# Antibody Fv variants against a bacterial DUF488 family protein

The site on this bacterial DUF488 family protein posed a mixed chemical problem. Its helices and loops exposed nonpolar side chains among charged and polar ones, so an antibody had to cover the former without stranding the latter. All structures and binding outcomes described here were computed predictions, not measurements.

Target sequence: MMGTLYWKRIYDQVEPQDGFRILADRLWPRGITKEKAALGEWAKDIAPSSAIRQAYHREEMDYGHFSALYANELAENPAAPTFIKKIKTKLQTGNVTILYAVKEPEISHIPTLRAFIEKNIYNNAGQS

Starting Fv: VH: EVTLKESGPALVKPTQTLTLTCTFSGFSGSISDIAVGWIRQPPGKALEWLANILVYNYKVYNPSLKNRLTISKDTSKNQVVLTMTNMDPVDTATYYCARIEMHAFAVWGQGTMVTVSS VL: DIQMTQSPSSLSASVGDRVTITCLASEDIDGDIAWYQQKPGKAPKLLIYAASNLQSGVPSRFSGSGSGTDYTLTISSLQPEDFATYYCQQTYLFHYTFGGGTKVEIK

Predicted structure:
């Protein structure tokens, strides 16, 4: 029986139903301690590179380019197979919650990351 | 296996525009999905990054050379093209193209030497 | 933009020696550094990306480490084919910059 994958802000209250908590941000969020965050993992290597994040933040790159470049980073990222395997494994024994700091996830890296995770959890045609 | 090869003139006169071409071979996809950078190296000196062209035609230029550089993809020929205007003897260097993976230059061409002199 | 100060500019070593090369970034680059090897007359070859990840096909005697502004490439037991020039490169910003290089020569 597979658990549920949740998505929420790291600033929201920690709940037992969160299960295994993964922070998917490159930078540590302001105003929260590691104790209070209660992370199972900080997956900073899965978050957008500093180059595309800073270009987007500084308005040198539009969202279309940001999301496309991030999707390409995920496709080539050697940390991604291990990250996907960990989510799959944890979902066999409970829930998993992907955490992020941004207030407006719809214009962030989160939609791209969600699509990537869902594709690899439900469609594992490639080996490993 | 993807390979890259630079081509262009070996000799350029001062003030002329240099056009360099990076030709991709050994793959079945489109270079629109491949990120490419250009790097140069003057004889006996360190590497200097020039420009990148990423997926979806996102372009980044070395700020010190920005007004002199143009990078583009020609997907019909599987080529990336770099132009550099107003060449000067200090621009004499070996010019490399390289495929970018995870922001590093993972696969390099062999390089082409460009001499700028009268 | 970020400057990369690489040291030493050259060193002499014998086969079997442990070799350490350092790069200092002018600001925190959070592990966004690559290392390259270049032999005379040849194109550079990627060794290490993201500070410590070994590129496919690179011998395990090469390793990268460091954090913040301070980064190191180590060759644990120098081999004859390792006599080359080594470059670091920050990838923290799109305006990439290289270190000045370190030439490793036969003692």
């Amino acid at each position: 029986m597979m658990g549920t994958l949740y998505w929420k802000r790291i600033y929201d209250q920690v709940e037992p139903q969160d299960g295994f908590r993964i922070l998917a941000d490159r930078l540590w969020p302001r105003g929260i301690t590691k104790e209070k965050a209660a992370l199972g993992e900080w997956a900073k290597d899965i978050a957008p590179s500093s180059a595309i994040r800073q270009a987007y933040h500084r308005e040198e790159m539009d969202y279309g380019h940001f999301s496309a470049l991030y999707a390409n980073e995920l496709a080539e990222n050697p940390a991604a197979p291990t990250f996907i395997k960990k989510i799959k494994t944890k979902l066999q024994t409970g829930n998993v919650t992907i955490l992020y700091a941004v207030k407006e996830p719809e214009i962030s890296h989160i939609p791209t990351l969600r699509a990537f995770i869902e594709k690899n959890i439900y469609n594992n045609a490639g080996q490993s | 296996e993807v390979t890259l090869k630079e081509s262009g003139p070996a000799l350029v006169k001062p003030t002329q525009t240099l056009t360099l071409t990076c030709t991709f071979s050994g793959f079945s996809g489109s270079i629109s999905d491949i990120a490419v950078g250009w790097i140069r190296q003057p004889p006996g000196k360190a590497l200097e990054w020039l420009a990148n062209i990423l997926v979806y035609n996102y372009k980044v230029y070395n700020p010190s050379l920005k007004n002199r550089l143009t990078i583009s993809k020609d997907t019909s020929k599987n080529q990336v093209v770099l132009t550099m205007t107003n060449m000067d003897p200090v621009d004499t260097a070996t010019y490399y193209c390289a495929r970018i993976e995870m922001h590093a230059f993972a696969v390099w061409g062999q390089g082409t030497m460009v001499t700028v002199s009268s | 933009d970020i400057q990369m100060t690489q040291s030493p500019s050259s060193l002499s070593a014998s086969v079997g020696d442990r070799v350490t090369i350092t790069c200092l970034a002018s600001e925190d680059i959070d592990g966004d550094i690559a290392w390259y090897q270049q032999k005379p007359g040849k194109a550079p070859k990627l060794l290490i990306y993201a500070a410590s990840n070994l590129q496919s096909g690179v011998p395990s005697r090469f390793s990268g480490s460091g954090s913040g502004t301070d980064y190191t490439l180590t060759i644990s037991s120098l081999q004859p084919e390792d006599f080359a020039t080594y470059y670091c490169q920050q990838t923290y910003l799109f305006h990439y910059t290289f270190g000045g290089g370190t030439k490793v020569e036969i003692k």

Residues were numbered sequentially along each chain, not by an antibody convention.

## Light-chain Phe94Leu

In silico, the light-chain Phe94Leu variant's affinity improved over the starting design. In CDR-L3, phenylalanine had rested against target Ala51, Ile52, Ala55 and Met61, whereas leucine kept only Ala51. Elsewhere, heavy-chain His103 gained packing against target Glu73. The smaller side chain may have let the interface settle more comfortably. This design became the current lead.

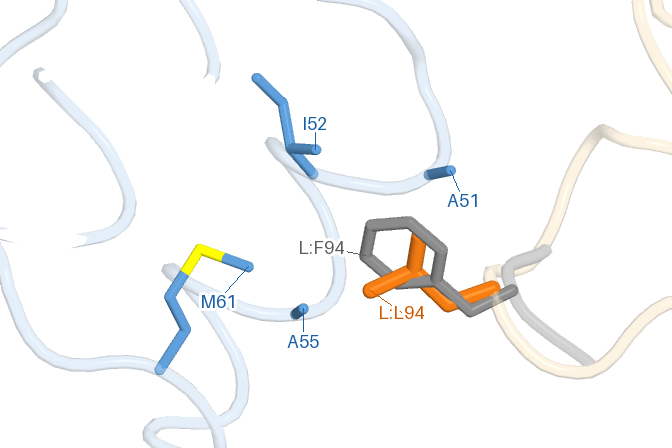
Light-chain Phe94Leu, with the old side chain in gray, the new one in orange, and target Ala51, Ile52, Ala55 and Met61 in blue. Dashes in these pictures mark polar contacts in a single prediction; the description keeps to bonds found in a majority of the models.

## Heavy-chain Tyr58Phe

The prediction for heavy-chain Tyr58Phe was a neutral change. This CDR-H2 ring still lay against target Met61, His65 and Leu69 but lost its hydrogen bond to the Glu60 backbone, suggesting that the hydroxyl added little. Light-chain Tyr49 also lost contact with target Pro78. The mutation was not kept.

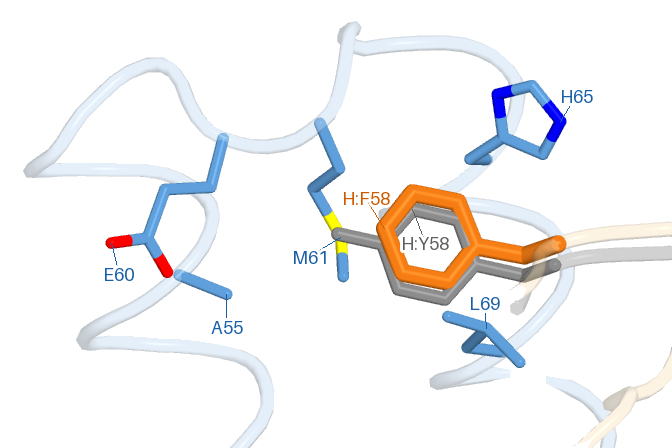
Heavy-chain Tyr58Phe with target Glu60, Met61, His65 and Leu69.

## Heavy-chain Val55Thr

With heavy-chain Val55Thr, the antibody was expected to bind less strongly than the current lead. Valine in CDR-H2 had contacted target Leu69 and Asn72, but threonine retained only Asn72. The side chains are similar in shape, so exchanging a methyl for a hydroxyl probably suited the nonpolar Leu69 poorly. Valine stayed.

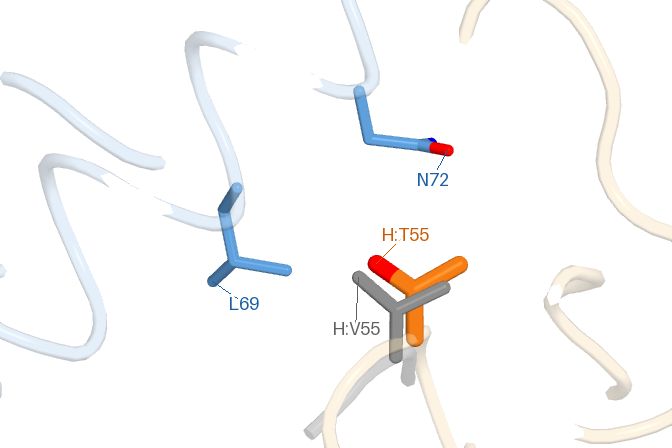
Heavy-chain Val55Thr with target Leu69 and Asn72.

## Heavy-chain Tyr58Ile

Heavy-chain Tyr58Ile appeared to compromise predicted binding. Isoleucine reached target His65 and Leu69 but lost Met61 and the bond to Glu60. Light-chain Leu93 gained packing against target Gln54, while heavy-chain His103 lost its packing against Glu73. A short, branched side chain apparently could not span the patch that a ring covered, and the current lead stood.

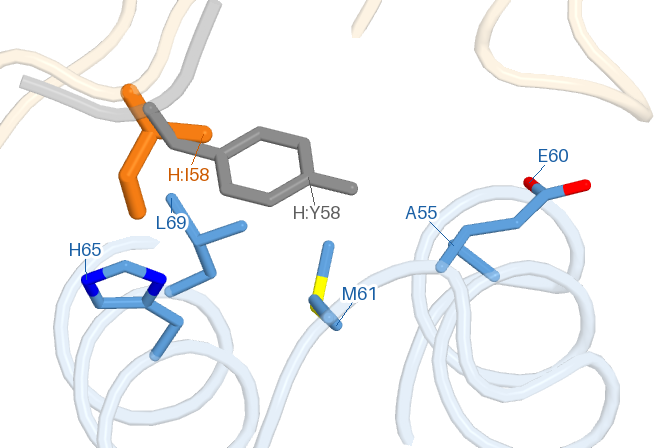
Heavy-chain Tyr58Ile with target Glu60, Met61, His65 and Leu69.

## Heavy-chain Tyr58Leu

Carrying heavy-chain Tyr58Leu, the antibody formed a weaker modelled interaction than the current lead. Leucine only grazed target Met61, His65 and Leu69 and made no bond to Glu60. Because phenylalanine had been tolerated, the position seemed to need a broad aromatic face more than hydrophobicity alone. Tyrosine was retained.

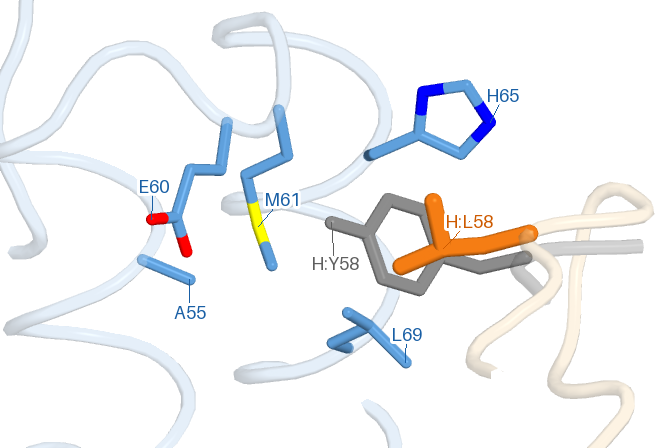
Heavy-chain Tyr58Leu with target Glu60, Met61, His65 and Leu69.

## Heavy-chain Glu101Val and light-chain Leu93Ile

Computed affinity improved over the current lead when heavy-chain Glu101Val was combined with light-chain Leu93Ile. In CDR-H3, glutamate had scarcely met target Glu76, whereas valine settled against it, plausibly relieving repulsion between like charges. Light-chain residue 93 remained marginal, skimming target Ala51 and Gln54 but no longer Arg58.

Heavy-chain Met102 traded target Pro78 for Glu73, heavy-chain His103 lost packing against Ser49 and Glu73, and light-chain Tyr92 gained a backbone hydrogen bond to target Gln54. Neither mutation was tested alone, so neither could take the credit. Both were carried forward.

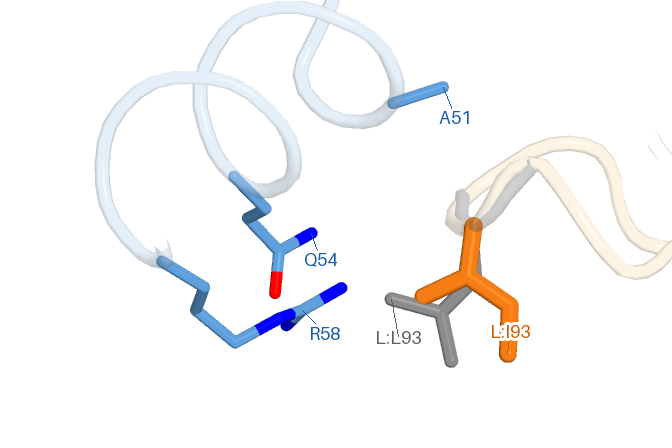
Light-chain Leu93Ile with target Ala51, Gln54 and Arg58.

## Heavy-chain Ser32Asp

Heavy-chain Ser32Asp amounted to a neutral change in predicted binding. Neither residue at this CDR-H1 position made lasting contact with the target, so the added charge presumably had no partner there. The current lead was unchanged.

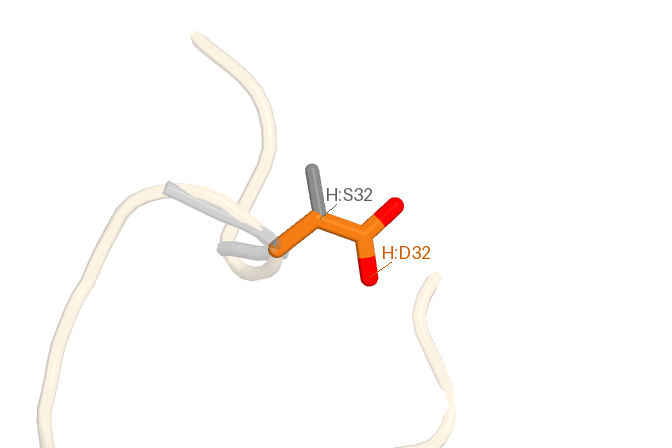
Heavy-chain Ser32Asp, with no target residue near enough to be drawn.

## Light-chain Ile93Thr

After light-chain Ile93Thr, the antibody was predicted to bind about as strongly as the current lead. Both side chains merely brushed target Ala51 and Gln54, which may explain why added polarity mattered little here. Isoleucine remained.

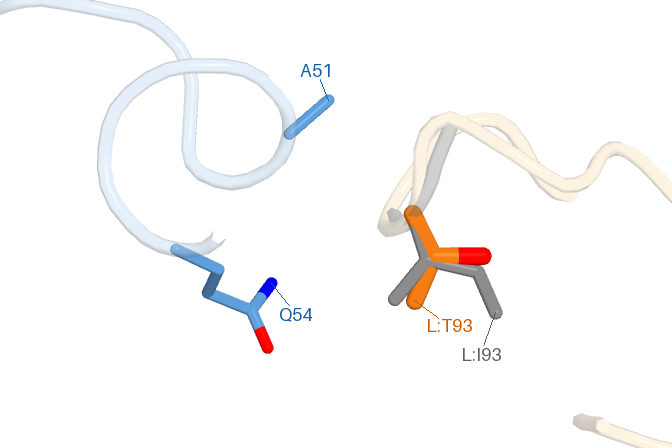
Light-chain Ile93Thr with target Ala51 and Gln54.

## Light-chain Asp32Pro

Light-chain Asp32Pro appeared to compromise modelled binding severely. The CDR-L1 aspartate had formed a salt bridge with target Arg26. The variant could not be placed reliably on the target, so its contacts were unknown. Proline removed the charge and may also have distorted the loop. The design was discarded.

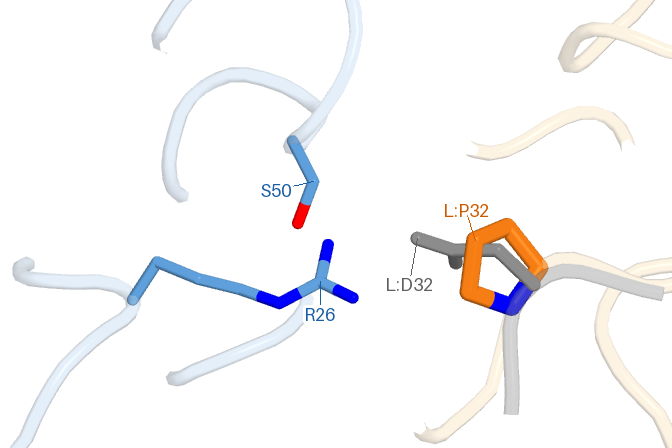
Light-chain Asp32Pro, laid onto the earlier design's pose, with target Arg26 and Ser50.

## Heavy-chain Tyr56Ala

Carrying heavy-chain Tyr56Ala, the antibody formed a stronger predicted interaction than the current lead. The CDR-H2 tyrosine had leaned on target Gly64, His65 and Ala68, while alanine preserved only the backbone hydrogen bond to His65. The contacts did not explain the gain, although the ring may have been awkward to accommodate. This design became the current lead.

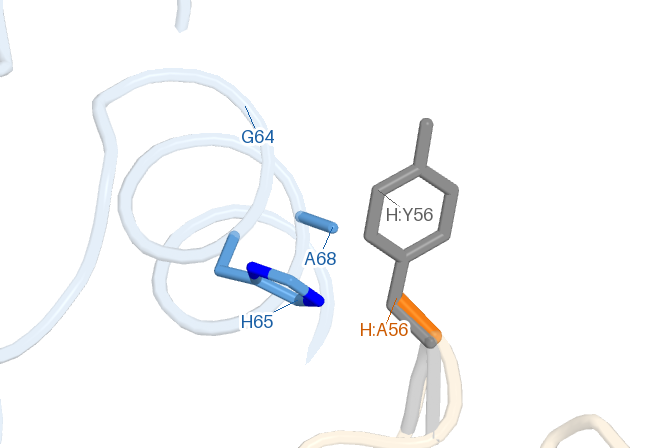
Heavy-chain Tyr56Ala with target Gly64, His65 and Ala68.

## Heavy-chain Leu54Tyr

In silico, the heavy-chain Leu54Tyr variant's affinity was on par with the current lead. Either side chain at this CDR-H2 position covered target Leu69, and heavy-chain Val55 gained contact with target Ala68 without evident benefit. The mutation was not adopted.

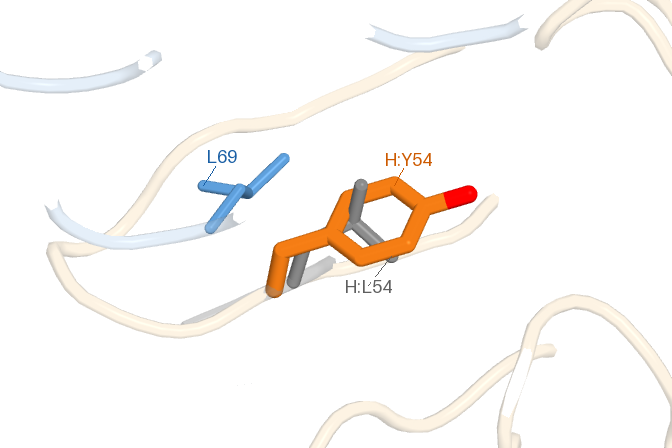
Heavy-chain Leu54Tyr with target Leu69.

## Heavy-chain Val101Tyr and His103Met, and light-chain Leu94Met

The prediction for heavy-chain Val101Tyr and His103Met with light-chain Leu94Met was a large setback. Heavy-chain Tyr101 still contacted target Glu76, and light-chain Met94 reached target Ile52 as well as Ala51. Heavy-chain Met103, however, lacked histidine's hydrogen bonds to target Ser49 and Glu73 and sat only loosely beside them.

Heavy-chain Met102 also lost contact with target Glu73 and Glu76, as did light-chain Tyr49 with target Pro78. The missing hydrogen bonds were a plausible cause, but no mutation was isolated. None was kept.

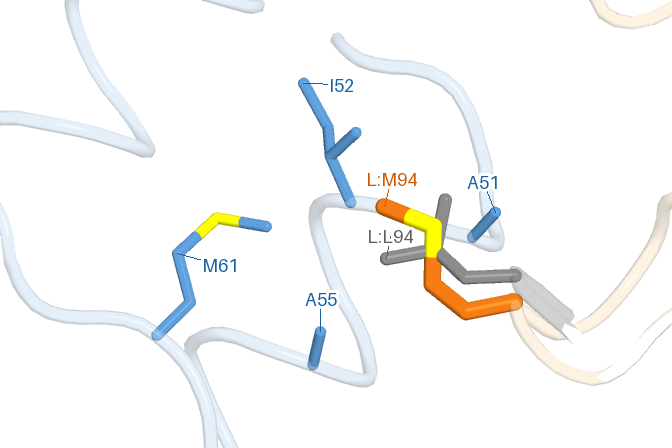
Light-chain Leu94Met with target Ala51, Ile52, Ala55 and Met61.

## Heavy-chain His103Tyr

With heavy-chain His103Tyr, the antibody was expected to bind far less strongly than the current lead. Tyrosine pressed against target Ser49 and Glu73 and kept a hydrogen bond to Glu73, but not to Ser49.

Elsewhere in CDR-H3, heavy-chain Arg99 lost its salt bridge to target Glu76, heavy-chain Val101 lost its packing there, and heavy-chain Met102 shifted from target Glu73 to Pro78. The larger ring seemed to unsettle the loop, whereas compact histidine could satisfy both polar partners. Histidine stayed.

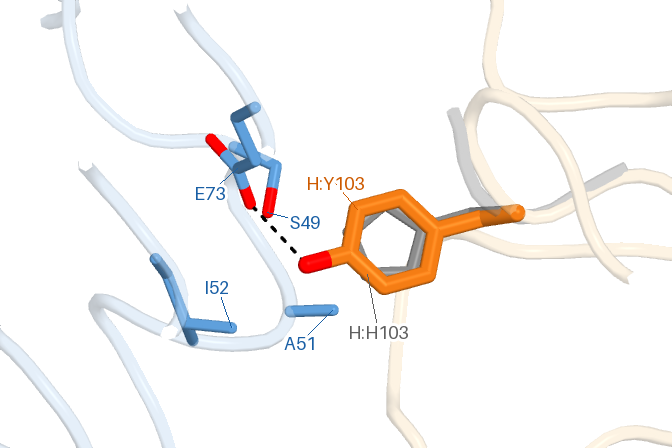
Heavy-chain His103Tyr with target Ser49, Ala51, Ile52 and Glu73.

## Heavy-chain Tyr58Phe in a later background

Tried again on the current lead, heavy-chain Tyr58Phe appeared neutral for predicted binding. The bond to the target Glu60 backbone vanished while contacts with Met61, His65 and Leu69 persisted, again pointing to the ring as the useful feature. Tyrosine was kept.

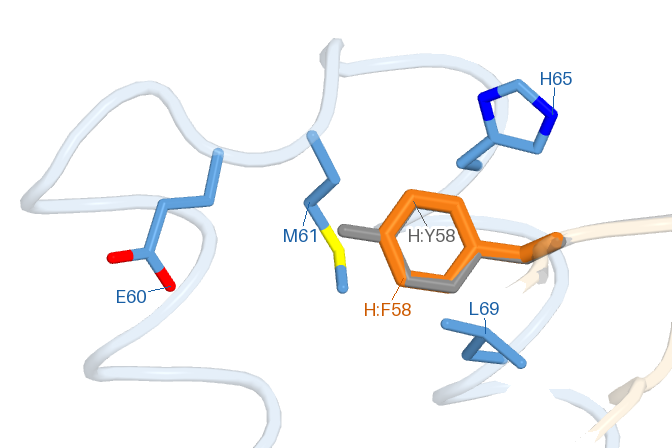
Heavy-chain Tyr58Phe with target Glu60, Met61, His65 and Leu69.

## Heavy-chain Leu54Tyr, Ile100Thr and Met102Arg

Carrying heavy-chain Leu54Tyr, Ile100Thr and Met102Arg, the antibody formed a stronger computed interaction than the current lead. Heavy-chain Tyr54 still covered target Leu69, and residue 100 stayed at the fringe of target Glu76. Arginine kept methionine's contacts with target Glu76 and Asn77 but replaced packing against Glu73 with a hydrogen bond to its backbone.

Heavy-chain Asp33 gained a backbone hydrogen bond to target Asn72, and heavy-chain Val55 and His103 gained contacts with target Ala68 and Ala51, respectively. A positive charge plausibly suited this acidic patch, and Leu54Tyr alone had been neutral, but arginine's contribution was not isolated. All three mutations were kept.

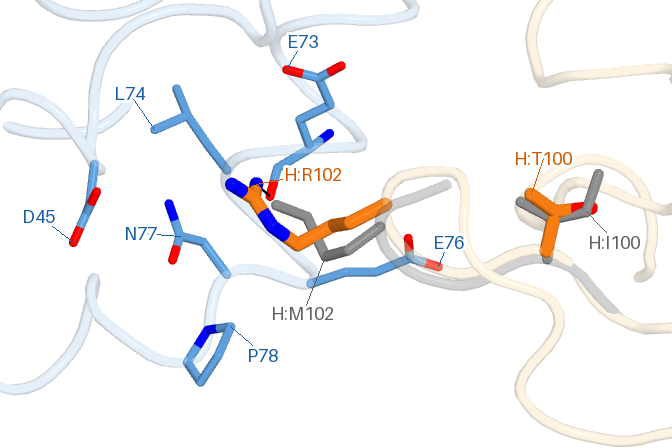
Heavy-chain Met102Arg and Ile100Thr with target Glu73, Glu76, Asn77 and Pro78.

## The resulting Fv

The best design combined heavy-chain Leu54Tyr, Tyr56Ala, Ile100Thr, Glu101Val and Met102Arg with light-chain Leu93Ile and Phe94Leu. Its predicted binding ranked far above that of the start, and its interface was modelled with confidence.

Final Fv: VH: EVTLKESGPALVKPTQTLTLTCTFSGFSGSISDIAVGWIRQPPGKALEWLANIYVANYKVYNPSLKNRLTISKDTSKNQVVLTMTNMDPVDTATYYCARTVRHAFAVWGQGTMVTVSS VL: DIQMTQSPSSLSASVGDRVTITCLASEDIDGDIAWYQQKPGKAPKLLIYAASNLQSGVPSRFSGSGSGTDYTLTISSLQPEDFATYYCQQTYILHYTFGGGTKVEIK

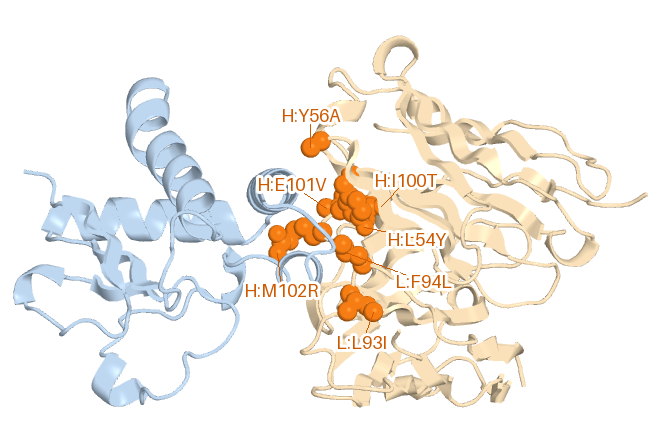
The whole final complex, with the target in pale blue, the antibody in pale orange, and side chains that differ from the start as orange spheres.

## What the predictions favored

The predictions depended most on two polar anchors: light-chain Asp32 opposite target Arg26, and heavy-chain His103 bonding to target Ser49 and Glu73. Around target Leu69, they favored an aromatic ring at heavy-chain 58 and nonpolar valine at heavy-chain 55. Near target Glu73 and Glu76, they favored designs with uncharged valine at heavy-chain 101 and arginine at 102, although both arrived with other mutations.

More contact was not always better, since alanine at heavy-chain 56 and leucine at light-chain 94 outranked larger aromatic residues. Heavy-chain 32 and 54 and light-chain 93 tolerated the substitutions tried. The changes to avoid were proline at light-chain 32, threonine at heavy-chain 55, aliphatic residues at heavy-chain 58, and replacements for heavy-chain His103 that gave up its hydrogen-bonding pattern.